# Antibody Fv variants against the sulfur carrier protein ThiS

The target was the sulfur carrier protein ThiS from a Bacteroidales bacterium.

Target sequence: MTIYLNNEPIKLEKSIFLSDFLKQKNISTQGIAIAIDQTIIPRTQWEETLLMPDQKILIIHAVTGG

Starting antibody Fv, heavy and light variable domains: VH: DVQLQESGPGLVKPSQSLSLTCTVTGYSITSSPLSNWIRQFPGNKLEWMGYISYNGSTYYNPSLKSRISITRDTSKNQFFLQLNSVTTEDTATYYCAIIRRTKNYWGQGTLVTVSA VL: DIVLTQSPTIMSVSPGEKVTLTCSASSSVNSELFYWYQQKPGSSPKVWIYSASKLASGVPARFSGSGSGTSYSLTISSMEAEDAASYFCLQIESTTLTFGGGTKLELK

A model of the two together, with the target as the first chain:
């Protein structure tokens, strides 16, 4: 299956939860928000959110000092 | 609290279409990755029919793909099943279910009988 | 297409005995998306074990789950009357979900 992270295609061999995906990609979760297909996914739901084929994942960095 | 409730006709004639509604309270269907229709036949076998994802994409059991349609109304927080050209073999209890990692929410089920 | 096979379709067990229910997959499946459901007559299925080995909330400690790849099992260390039910395995793969045929567990 294929998903998109910040507009880049990523091929996944199997279905994976959002929290496990972030860990697999070594993405720091501090100071970020996640949108999937233009919907913000609350951090409390990341462990329960299954990544689906063709989803567009956007990492949104919180602005601190900006 | 999350609740799912199936509604629709309990009796459908052969060759007609079966239409069911799942009304969801306490949880937004736009946050649900897997909003499913699942049926259970006499004899207890379960069959996954299909799901609609939070962005409206649909995926169907290949055995039903020519006859099934799943849609939704996000303003009413409902999703729908349509199964066309039914036969007596479609007689089953129909469930809607939201399946997540640790939490699964199922309706109580509705019996649909296909009979002349 | 992945097929989940549960055998036998009916299993009769005496109180206090150890129970092992099996589910075999036709090809390797993701254990993180492998479930066991319990269903009693008149009720919808309830998730019993998720991620192959983790107990759902409220499930008694006498239950355990194990397995990986193509072979999965649910174990009850000591059969209780309330454990009589039908048990189904489920796996989720990409865009499809597959249920096993179920095992009806009866108290002898």
């Amino acid at each position: 299956m294929t998903i998109y992270l910040n507009n880049e295609p990523i091929k996944l061999e199997k279905s994976i939860f959002l929290s496990d995906f972030l860990k697999q990609k070594n993405i720091s979760t501090q100071g970020i928000a996640i949108a999937i297909d233009q919907t913000i996914i609350p951090r409390t739901q990341w462990e329960e959110t299954l990544l689906m084929p063709d989803q567009k994942i956007l990492i949104i960095h919180a602005v601190t000092g900006g | 609290d999350v609740q799912l409730q199936e509604s629709g006709p309990g009796l459908v004639k052969p060759s007609q279409s079966l239409s069911l509604t799942c009304t969801v309270t306490g949880y937004s269907i736009t946050s649900s990755p897997l909003s499913n229709w699942i049926r259970q036949f006499p004899g207890n076998k379960l069959e996954w029919m299909g799901y609609i994802s939070y962005n409206g994409s649909t995926y169907y059991n290949p055995s039903l793909k020519s006859r099934i349609s799943i849609t939704r109304d996000t303003s009413k927080n409902q999703f729908f099943l349509q199964l066309n050209s039914v036969t007596t073999e479609d007689t089953a209890t129909y469930y809607c279910a939201i399946i997540r990692r640790t939490k699964n929410y199922w309706g109580q089920g509705t019996l649909v009988t296909v009979s002349a | 297409d992945i097929v989940l096979t549960q055998s036998p379709t009916i299993m009769s067990v005496s109180p206090g005995e150890k129970v092992t229910l099996t589910c075999s997959a036709s090809s390797s499946v993701n254990s993180e998306l492998f479930y066991w459901y319990q269903q009693k007559p008149g009720s919808s299925p309830k998730v019993w074990i998720y991620s192959a080995s983790k107990l759902a909330s409220g499930v008694p400690a006498r239950f355990s789950g194990s397995g990986s790849g193509t072979s999965y099992s649910l174990t009850i260390s000591s059969m209780e009357a309330e454990d009589a039910a039908s048990y189904f395995c489920l796996q989720i793969e990409s865009t499809t979900l597959t249920f096993g045929g179920g095992t009806k567990l009866e108290l002898k």

All structures were computed, and so was every effect, by comparing how a structure prediction model scored the interfaces; nothing was measured. Residues are numbered sequentially along each chain as shown, and "the template" means the best design so far.

## Light-chain CDR-L1 and heavy-chain CDR-H2

The first variant carried isoleucine in place of light-chain Val29, in CDR-L1. In the template, here the starting design, this valine had no lasting contact with the target. The substitution is predicted to be harmless, with affinity about level, and the template was kept. Ile29 grazed target Lys14, and neighboring light-chain Ser28 gained a hydrogen bond to the same lysine. One extra carbon at the edge of the interface was probably too small a change to matter.

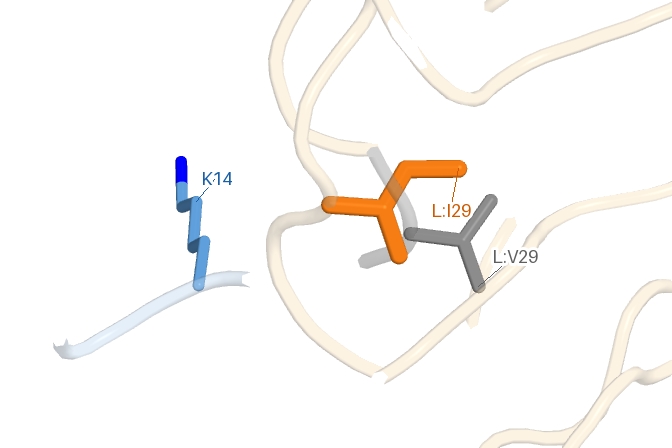
Light-chain Val29 (gray) replaced by isoleucine (orange), with target Lys14 in blue. These views use one predicted model apiece and draw its polar contacts as dashes; the text counts only contacts that most of the models share.

Next came phenylalanine in place of heavy-chain Tyr54, in CDR-H2. The tyrosine lay against target Ile36 and Gln55 and formed a hydrogen bond to Gln55. Computed binding was essentially unchanged, so the template stood. Phe54 kept both neighbors and added target Asp37, while the backbone of heavy-chain Lys103 gained a hydrogen bond to target Glu48. The aromatic ring, which both residues share, probably supplied most of what this position offered.

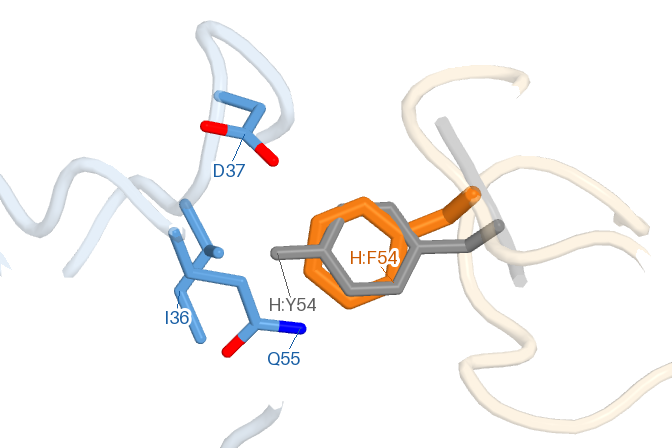
Heavy-chain Tyr54 replaced by phenylalanine, with target Ile36, Asp37 and Gln55.

A double variant then placed glutamine in place of heavy-chain Ser53 and tryptophan in place of Tyr54. Ser53 had only brushed target Met52; Tyr54 had the contacts just described. Predicted affinity was again about the same, and neither substitution was carried forward. Gln53 rested more firmly on Met52, but Trp54 made only light contact with Ile36, Thr49 and Gln55. A gain at one position may have offset a loss at the other, though the pair cannot be separated.

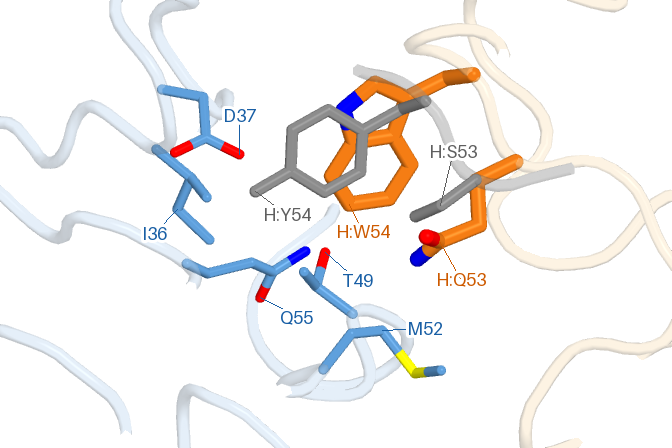
Heavy-chain Ser53 replaced by glutamine and Tyr54 by tryptophan, with target Ile36, Asp37, Thr49, Met52 and Gln55.

## Heavy-chain CDR-H1 and CDR-H2

In CDR-H1, alanine was tested in place of heavy-chain Ser32, a residue with no lasting target contact. The substitution is expected to leave affinity where it was, and the template did not change. Ala32 did not touch the target either, which fits a neutral result.

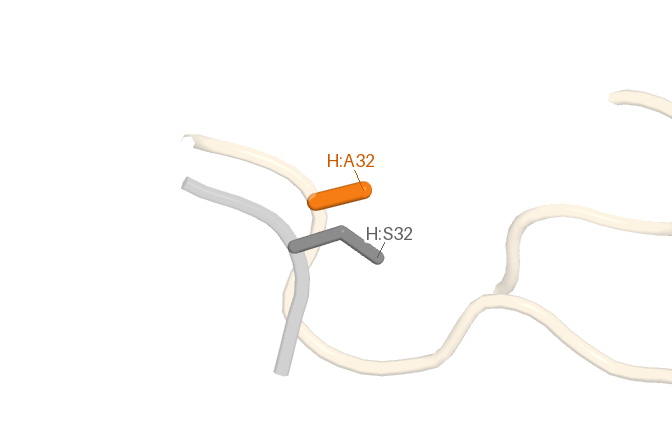
Heavy-chain Ser32 replaced by alanine, with no target residue close enough to be drawn.

Position 53 was then revisited alone, with isoleucine in place of heavy-chain Ser53, the small polar residue that only brushed Met52. This variant is predicted to bind far more tightly, and Ile53 entered the template. It settled against Met52, and heavy-chain Tyr54 shifted its contacts to target Thr39 and Ile41, giving up its hydrogen bond to Gln55. Heavy-chain Arg101 gained a hydrogen bond to target Ser19, while Arg100 and Arg101 both lost their packing against Glu48. A greasy side chain probably suits the methionine better than a small polar one.

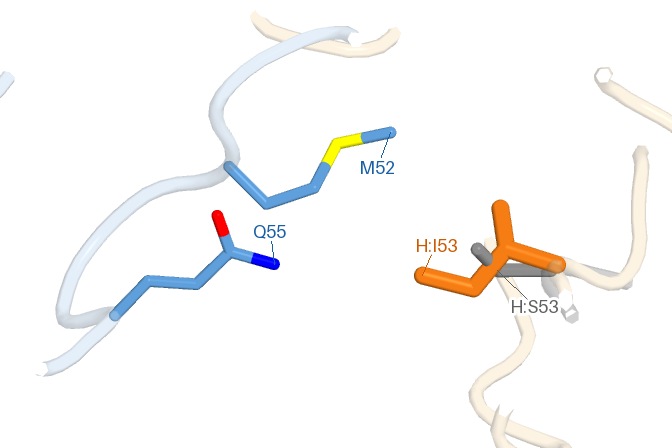
Heavy-chain Ser53 replaced by isoleucine, the old binder laid onto the new pose, with target Met52 and Gln55.

## Light-chain CDR-L1 and CDR-L3

The next variant had alanine in place of light-chain Leu33, in CDR-L1. The leucine was in contact with target Ser15, Phe17 and Leu50. Predicted affinity was lower, and the leucine stayed. Ala33 kept only a slight touch on Phe17. Heavy-chain Arg100 regained contact with Glu48, but Arg101 lost its hydrogen bond to Ser19. The short side chain probably left too little hydrophobic surface to cover Phe17 and Leu50.

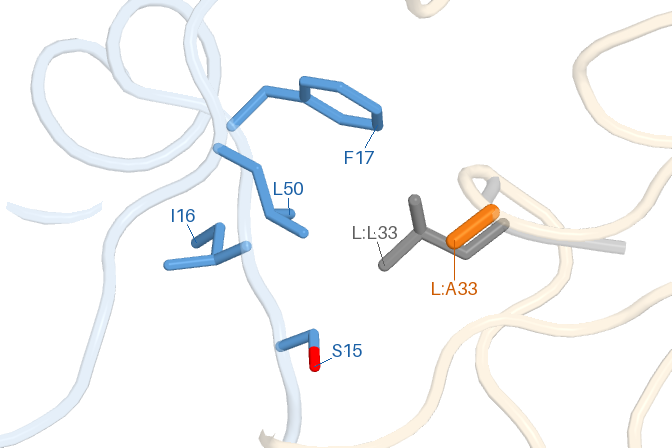
Light-chain Leu33 replaced by alanine, with target Ser15, Ile16, Phe17 and Leu50.

In CDR-L3, histidine in place of light-chain Ile92 was combined with lysine in place of Glu93. Ile92 lightly touched target Ser15 and Leu50; Glu93 lay along Lys14, and its side chain formed a hydrogen bond to the backbone of Ser15. The pair is predicted to be harmful, and the template was retained. His92 still grazed Leu50, but Lys93 had no lasting contact. Elsewhere, Ile53 came away from Met52, and the hydrogen bonds from Arg101 to Ser19 and from light-chain Ser28 to Lys14 disappeared, although Tyr54 regained its bond to Gln55 and Arg100 its contact with Glu48. Like charges at Lys93 and Lys14 may have contributed, but the two substitutions were not tested apart.

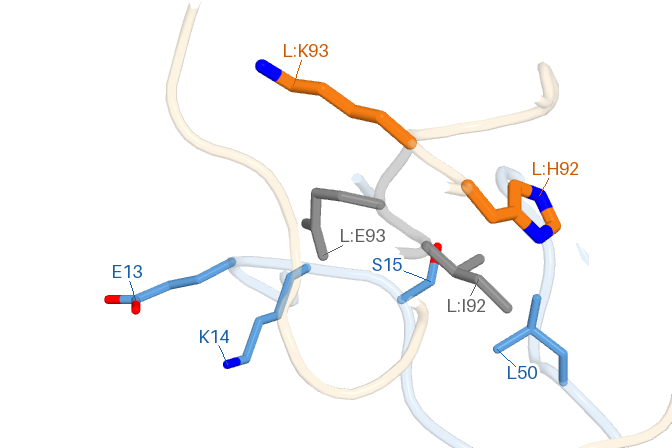
Light-chain Ile92 replaced by histidine and Glu93 by lysine, with target Glu13, Lys14, Ser15 and Leu50.

## Heavy-chain CDR-H1 and light-chain CDR-L1

Alanine in place of heavy-chain Ser32 was tried again, now alongside Ile53. As before, the serine had no lasting contact with the target. This time computed binding went up, and Ala32 joined the template. It still did not reach the target. Arg100 touched Glu48 again, while Arg101 lost its hydrogen bond to Ser19 and its backbone hydrogen bond to Glu48. These mixed changes do not explain the gain.

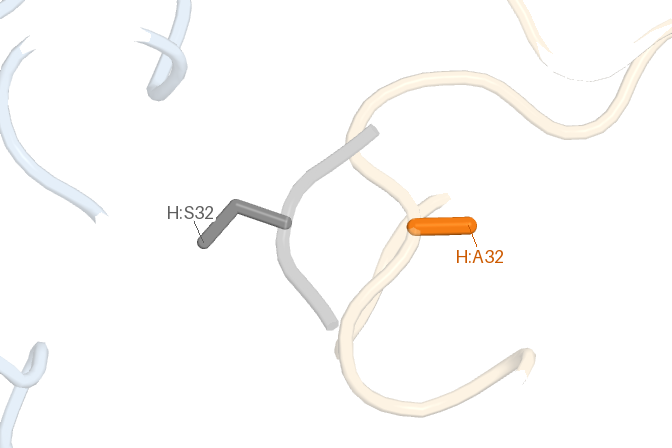
Heavy-chain Ser32 replaced by alanine, the old binder laid onto the new pose, with no target residue close enough to be drawn.

Glutamate then took the place of light-chain Asn30. The asparagine lay against target Lys14, and its side chain formed a hydrogen bond to the backbone of Ser15. The variant is predicted to bind more weakly and was set aside. Glu30 stayed near Lys14 but lost the bond to Ser15, and light-chain Glu93 lost its contacts with both residues. Arg101 did recover its backbone hydrogen bond to Glu48. A second acidic side chain near Lys14 may have disturbed Glu93.

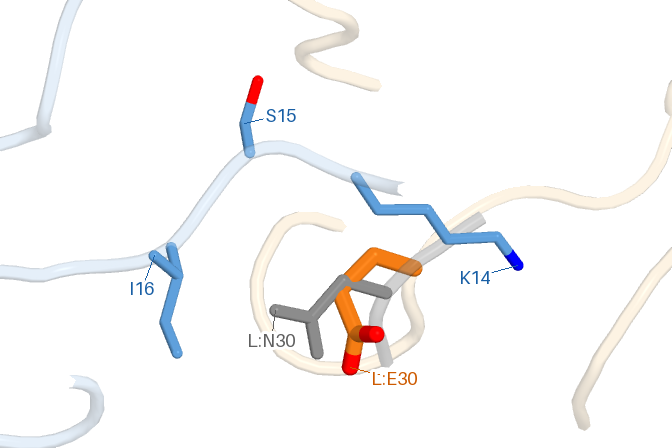
Light-chain Asn30 replaced by glutamate, with target Lys14, Ser15 and Ile16.

## Heavy-chain CDR-H2 and CDR-H3, and light-chain CDR-L1

Another double variant placed valine in place of heavy-chain Tyr54 and glutamate in place of Arg101. Tyr54 lay against target Ile41. Arg101, in CDR-H3, packed against Phe17, formed a salt bridge with Asp20 and, through its side chain, a hydrogen bond to the backbone of Glu47. Predicted affinity was far lower, so both original residues were kept. The model gave no dependable placement for the variant, so its new contacts cannot be read. Glutamate cannot form the salt bridge to Asp20, but the loss of the tyrosine ring may also have mattered.

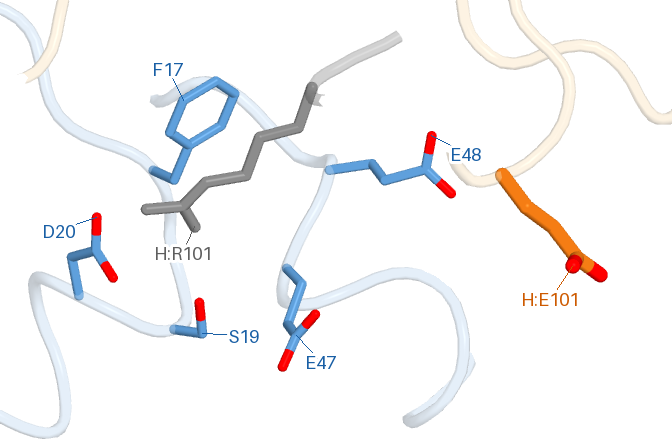
Heavy-chain Arg101 replaced by glutamate, the variant laid onto the earlier design's pose, with target Phe17, Ser19, Asp20, Glu47 and Glu48.

Aspartate was next placed at light-chain Leu33, the residue in contact with Ser15, Phe17 and Leu50. The substitution is expected to reduce affinity severely, and the template was unchanged. Again no reliable pose emerged. A charged group is probably a poor replacement for leucine beside Phe17 and Leu50.

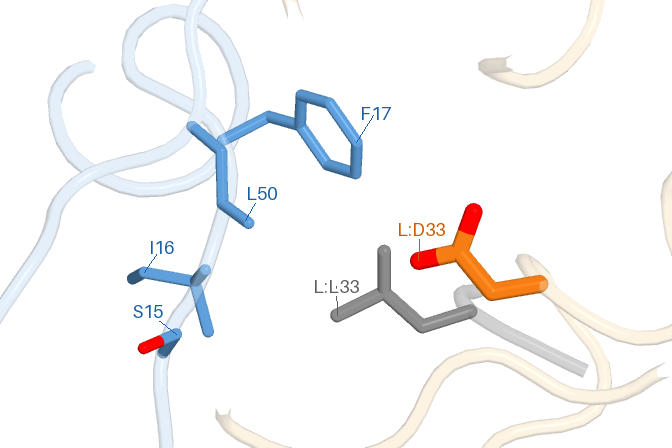
Light-chain Leu33 replaced by aspartate, with target Ser15, Ile16, Phe17 and Leu50.

Tryptophan in place of heavy-chain Arg101 was then paired with aspartate in place of light-chain Glu32. The arginine had the contacts given above; Glu32 sat near target Asp20, which carries the same charge. Computed binding went down sharply, and neither substitution was adopted. The placement was too uncertain to interpret. Tryptophan has no positive charge with which to answer Asp20, though the change at position 32 cannot be ruled out as a contributor.

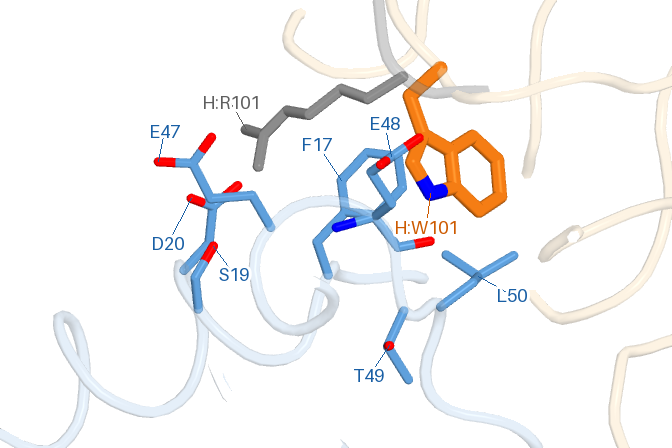
Heavy-chain Arg101 replaced by tryptophan, the variant laid onto the earlier design's pose, with target Phe17, Ser19, Asp20, Glu47, Glu48, Thr49 and Leu50.

## Heavy-chain CDR-H1 and CDR-H2, with light-chain CDR-L1

Lysine in place of heavy-chain Ser31 was combined with valine in place of Ile53. Ser31 lightly touched target Gln45, and Ile53 lay against Met52. Together they are predicted to be strongly harmful, and Ile53 remained in the template. Lys31 still only grazed Gln45, and Val53 still reached Met52. Tyr54 lost Ile41 and light-chain Glu93 lost its packing on Ser15, while Arg101 gained a backbone hydrogen bond to Glu48. These shifts do not clearly account for so large a drop, nor do they show which substitution caused it.

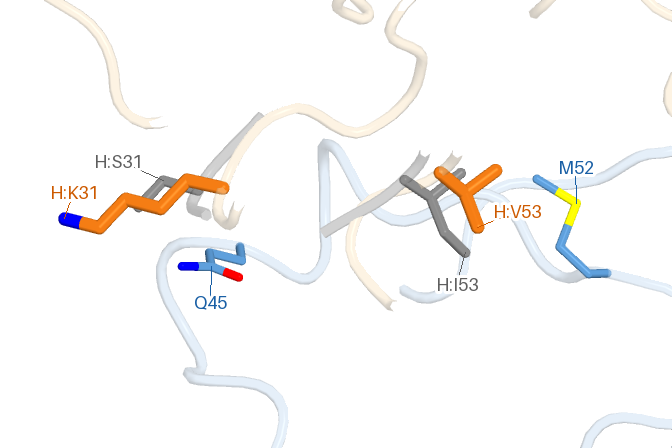
Heavy-chain Ser31 replaced by lysine and Ile53 by valine, with target Gln45 and Met52.

The following variant had arginine in place of heavy-chain Ile53 and lysine in place of Tyr54, which lay against Met52 and Ile41 respectively. It is predicted to bind much more weakly, and the template held. No trustworthy pose was obtained. Two positive charges probably suit these hydrophobic neighbors poorly, although the substitutions were not separated.

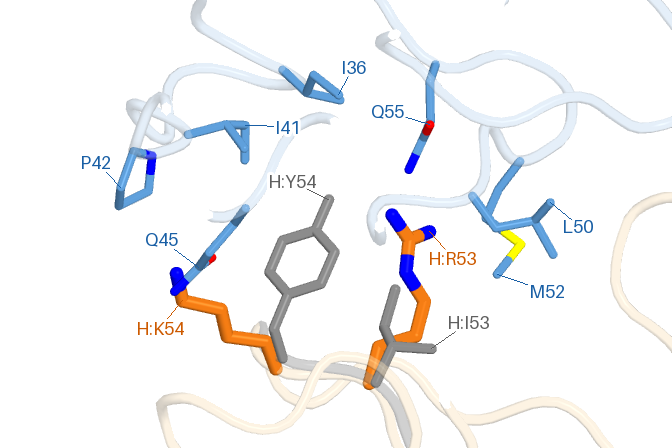
Heavy-chain Ile53 replaced by arginine and Tyr54 by lysine, the variant laid onto the earlier design's pose, with target Ile36, Ile41, Pro42, Gln45, Leu50, Met52 and Gln55.

Isoleucine in place of heavy-chain Tyr59 was tested with glutamate in place of light-chain Ser28. Tyr59 lay against Met52, and Ser28 formed a hydrogen bond to Lys14. Predicted affinity fell steeply, and both original residues stayed. Neither newcomer made a lasting contact, and light-chain Glu93 let go of Lys14 and Ser15. Isoleucine lacks the reach of tyrosine, which may explain the lost contact with Met52, but the overall loss belongs to the pair.

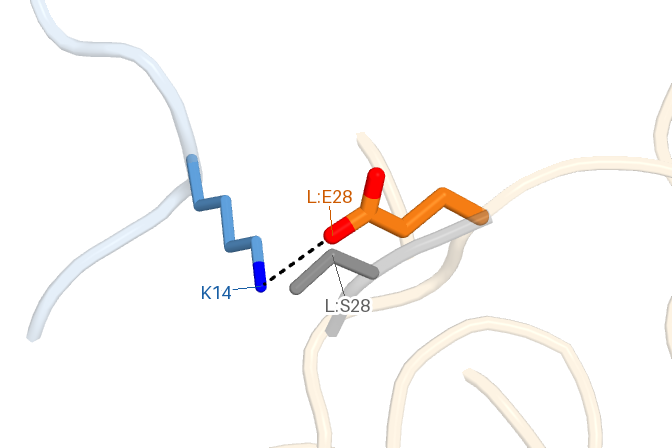
Light-chain Ser28 replaced by glutamate, with target Lys14.

## Light-chain CDR-L1 and the CDR3 loops

At light-chain Leu33, still in contact with Ser15, Phe17 and Leu50, tyrosine was introduced. The variant is predicted to bind far more weakly, and leucine was kept. Tyr33 touched Ser15, Ile16 and Phe17 and formed hydrogen bonds to Asp20 and the backbone of Phe17, but it lost Leu50. Arg101 also lost its bond to the backbone of Glu47, and light-chain Asn30 its packing on Lys14. The bulkier side chain probably displaced neighboring contacts worth more than those it gained.

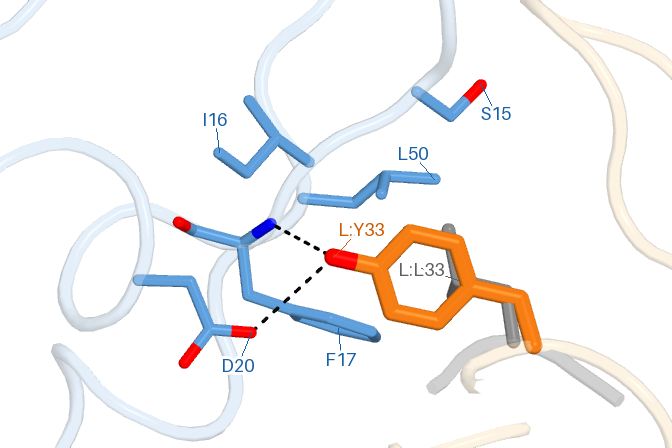
Light-chain Leu33 replaced by tyrosine, with target Ser15, Ile16, Phe17, Asp20 and Leu50.

Serine was then placed at both heavy-chain Thr102 and light-chain Thr96, neither of which had a lasting target contact in the template. The double variant is expected to enhance affinity, and both serines were carried forward. Neither touched the target, so the contacts do not explain the gain or assign it to one chain.

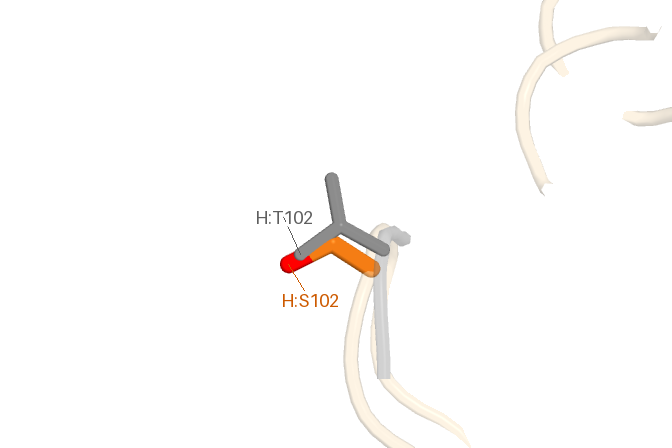
Heavy-chain Thr102 replaced by serine, with no target residue close enough to be drawn.

Isoleucine in place of light-chain Val29 was also examined in this newer template, where the valine lightly touched Lys14. Here the substitution is predicted to be strongly harmful, and valine was retained. Ile29 touched Lys14 just as lightly, but Tyr54 lost Thr49, and light-chain Glu93 lost its packing on Ser15 and its hydrogen bond to that residue's backbone. Why so small a change cost so much here, after none in the starting design, is unclear.

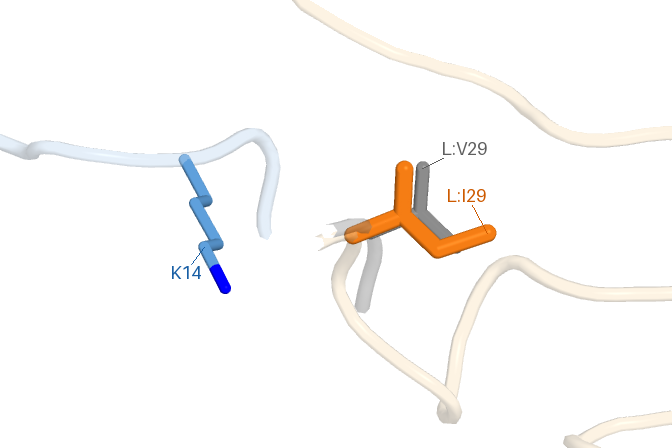
Light-chain Val29 replaced by isoleucine, with target Lys14.

## The complete interface

The best design carried heavy-chain Ala32, Ile53 and Ser102 and light-chain Ser96, and is predicted to bind far more tightly than the starting antibody.

Best design, heavy and light variable domains: VH: DVQLQESGPGLVKPSQSLSLTCTVTGYSITSAPLSNWIRQFPGNKLEWMGYIIYNGSTYYNPSLKSRISITRDTSKNQFFLQLNSVTTEDTATYYCAIIRRSKNYWGQGTLVTVSA VL: DIVLTQSPTIMSVSPGEKVTLTCSASSSVNSELFYWYQQKPGSSPKVWIYSASKLASGVPARFSGSGSGTSYSLTISSMEAEDAASYFCLQIESTSLTFGGGTKLELK

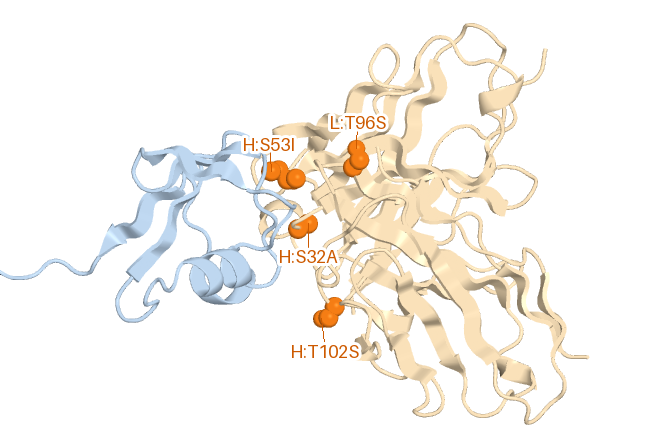
The whole final complex, target in pale blue and binder in pale orange, with the side chains that differ from the start shown as orange spheres.

For this target, the predictions favor a hydrophobic heavy-chain patch around Met52. Isoleucine at position 53 has the clearest support, since it was tested alone. An aromatic residue at 54 appears suitable: phenylalanine was neutral, whereas valine and lysine appeared only in poor double variants. Tyr59 also seems worth keeping, with the same reservation.

Against the acidic residues Asp20 and Glu48, the predictions favor positive charge in CDR-H3. Arg101 is the main candidate, although both of its replacements were tested alongside other changes. Arg100, which forms a salt bridge with Glu48 in the best design, was never varied.

On the light chain, position 33 calls for leucine: alanine, aspartate and tyrosine each lowered predicted affinity on their own. Around Lys14 and Ser15, the predictions favor Asn30 and Glu93, and advise against adding acidic side chains at 30 and, less certainly, at 28. Small residues away from the contact surface, such as heavy-chain Ala32, can also matter, but their effects depended on the template and should be retested as a design changes.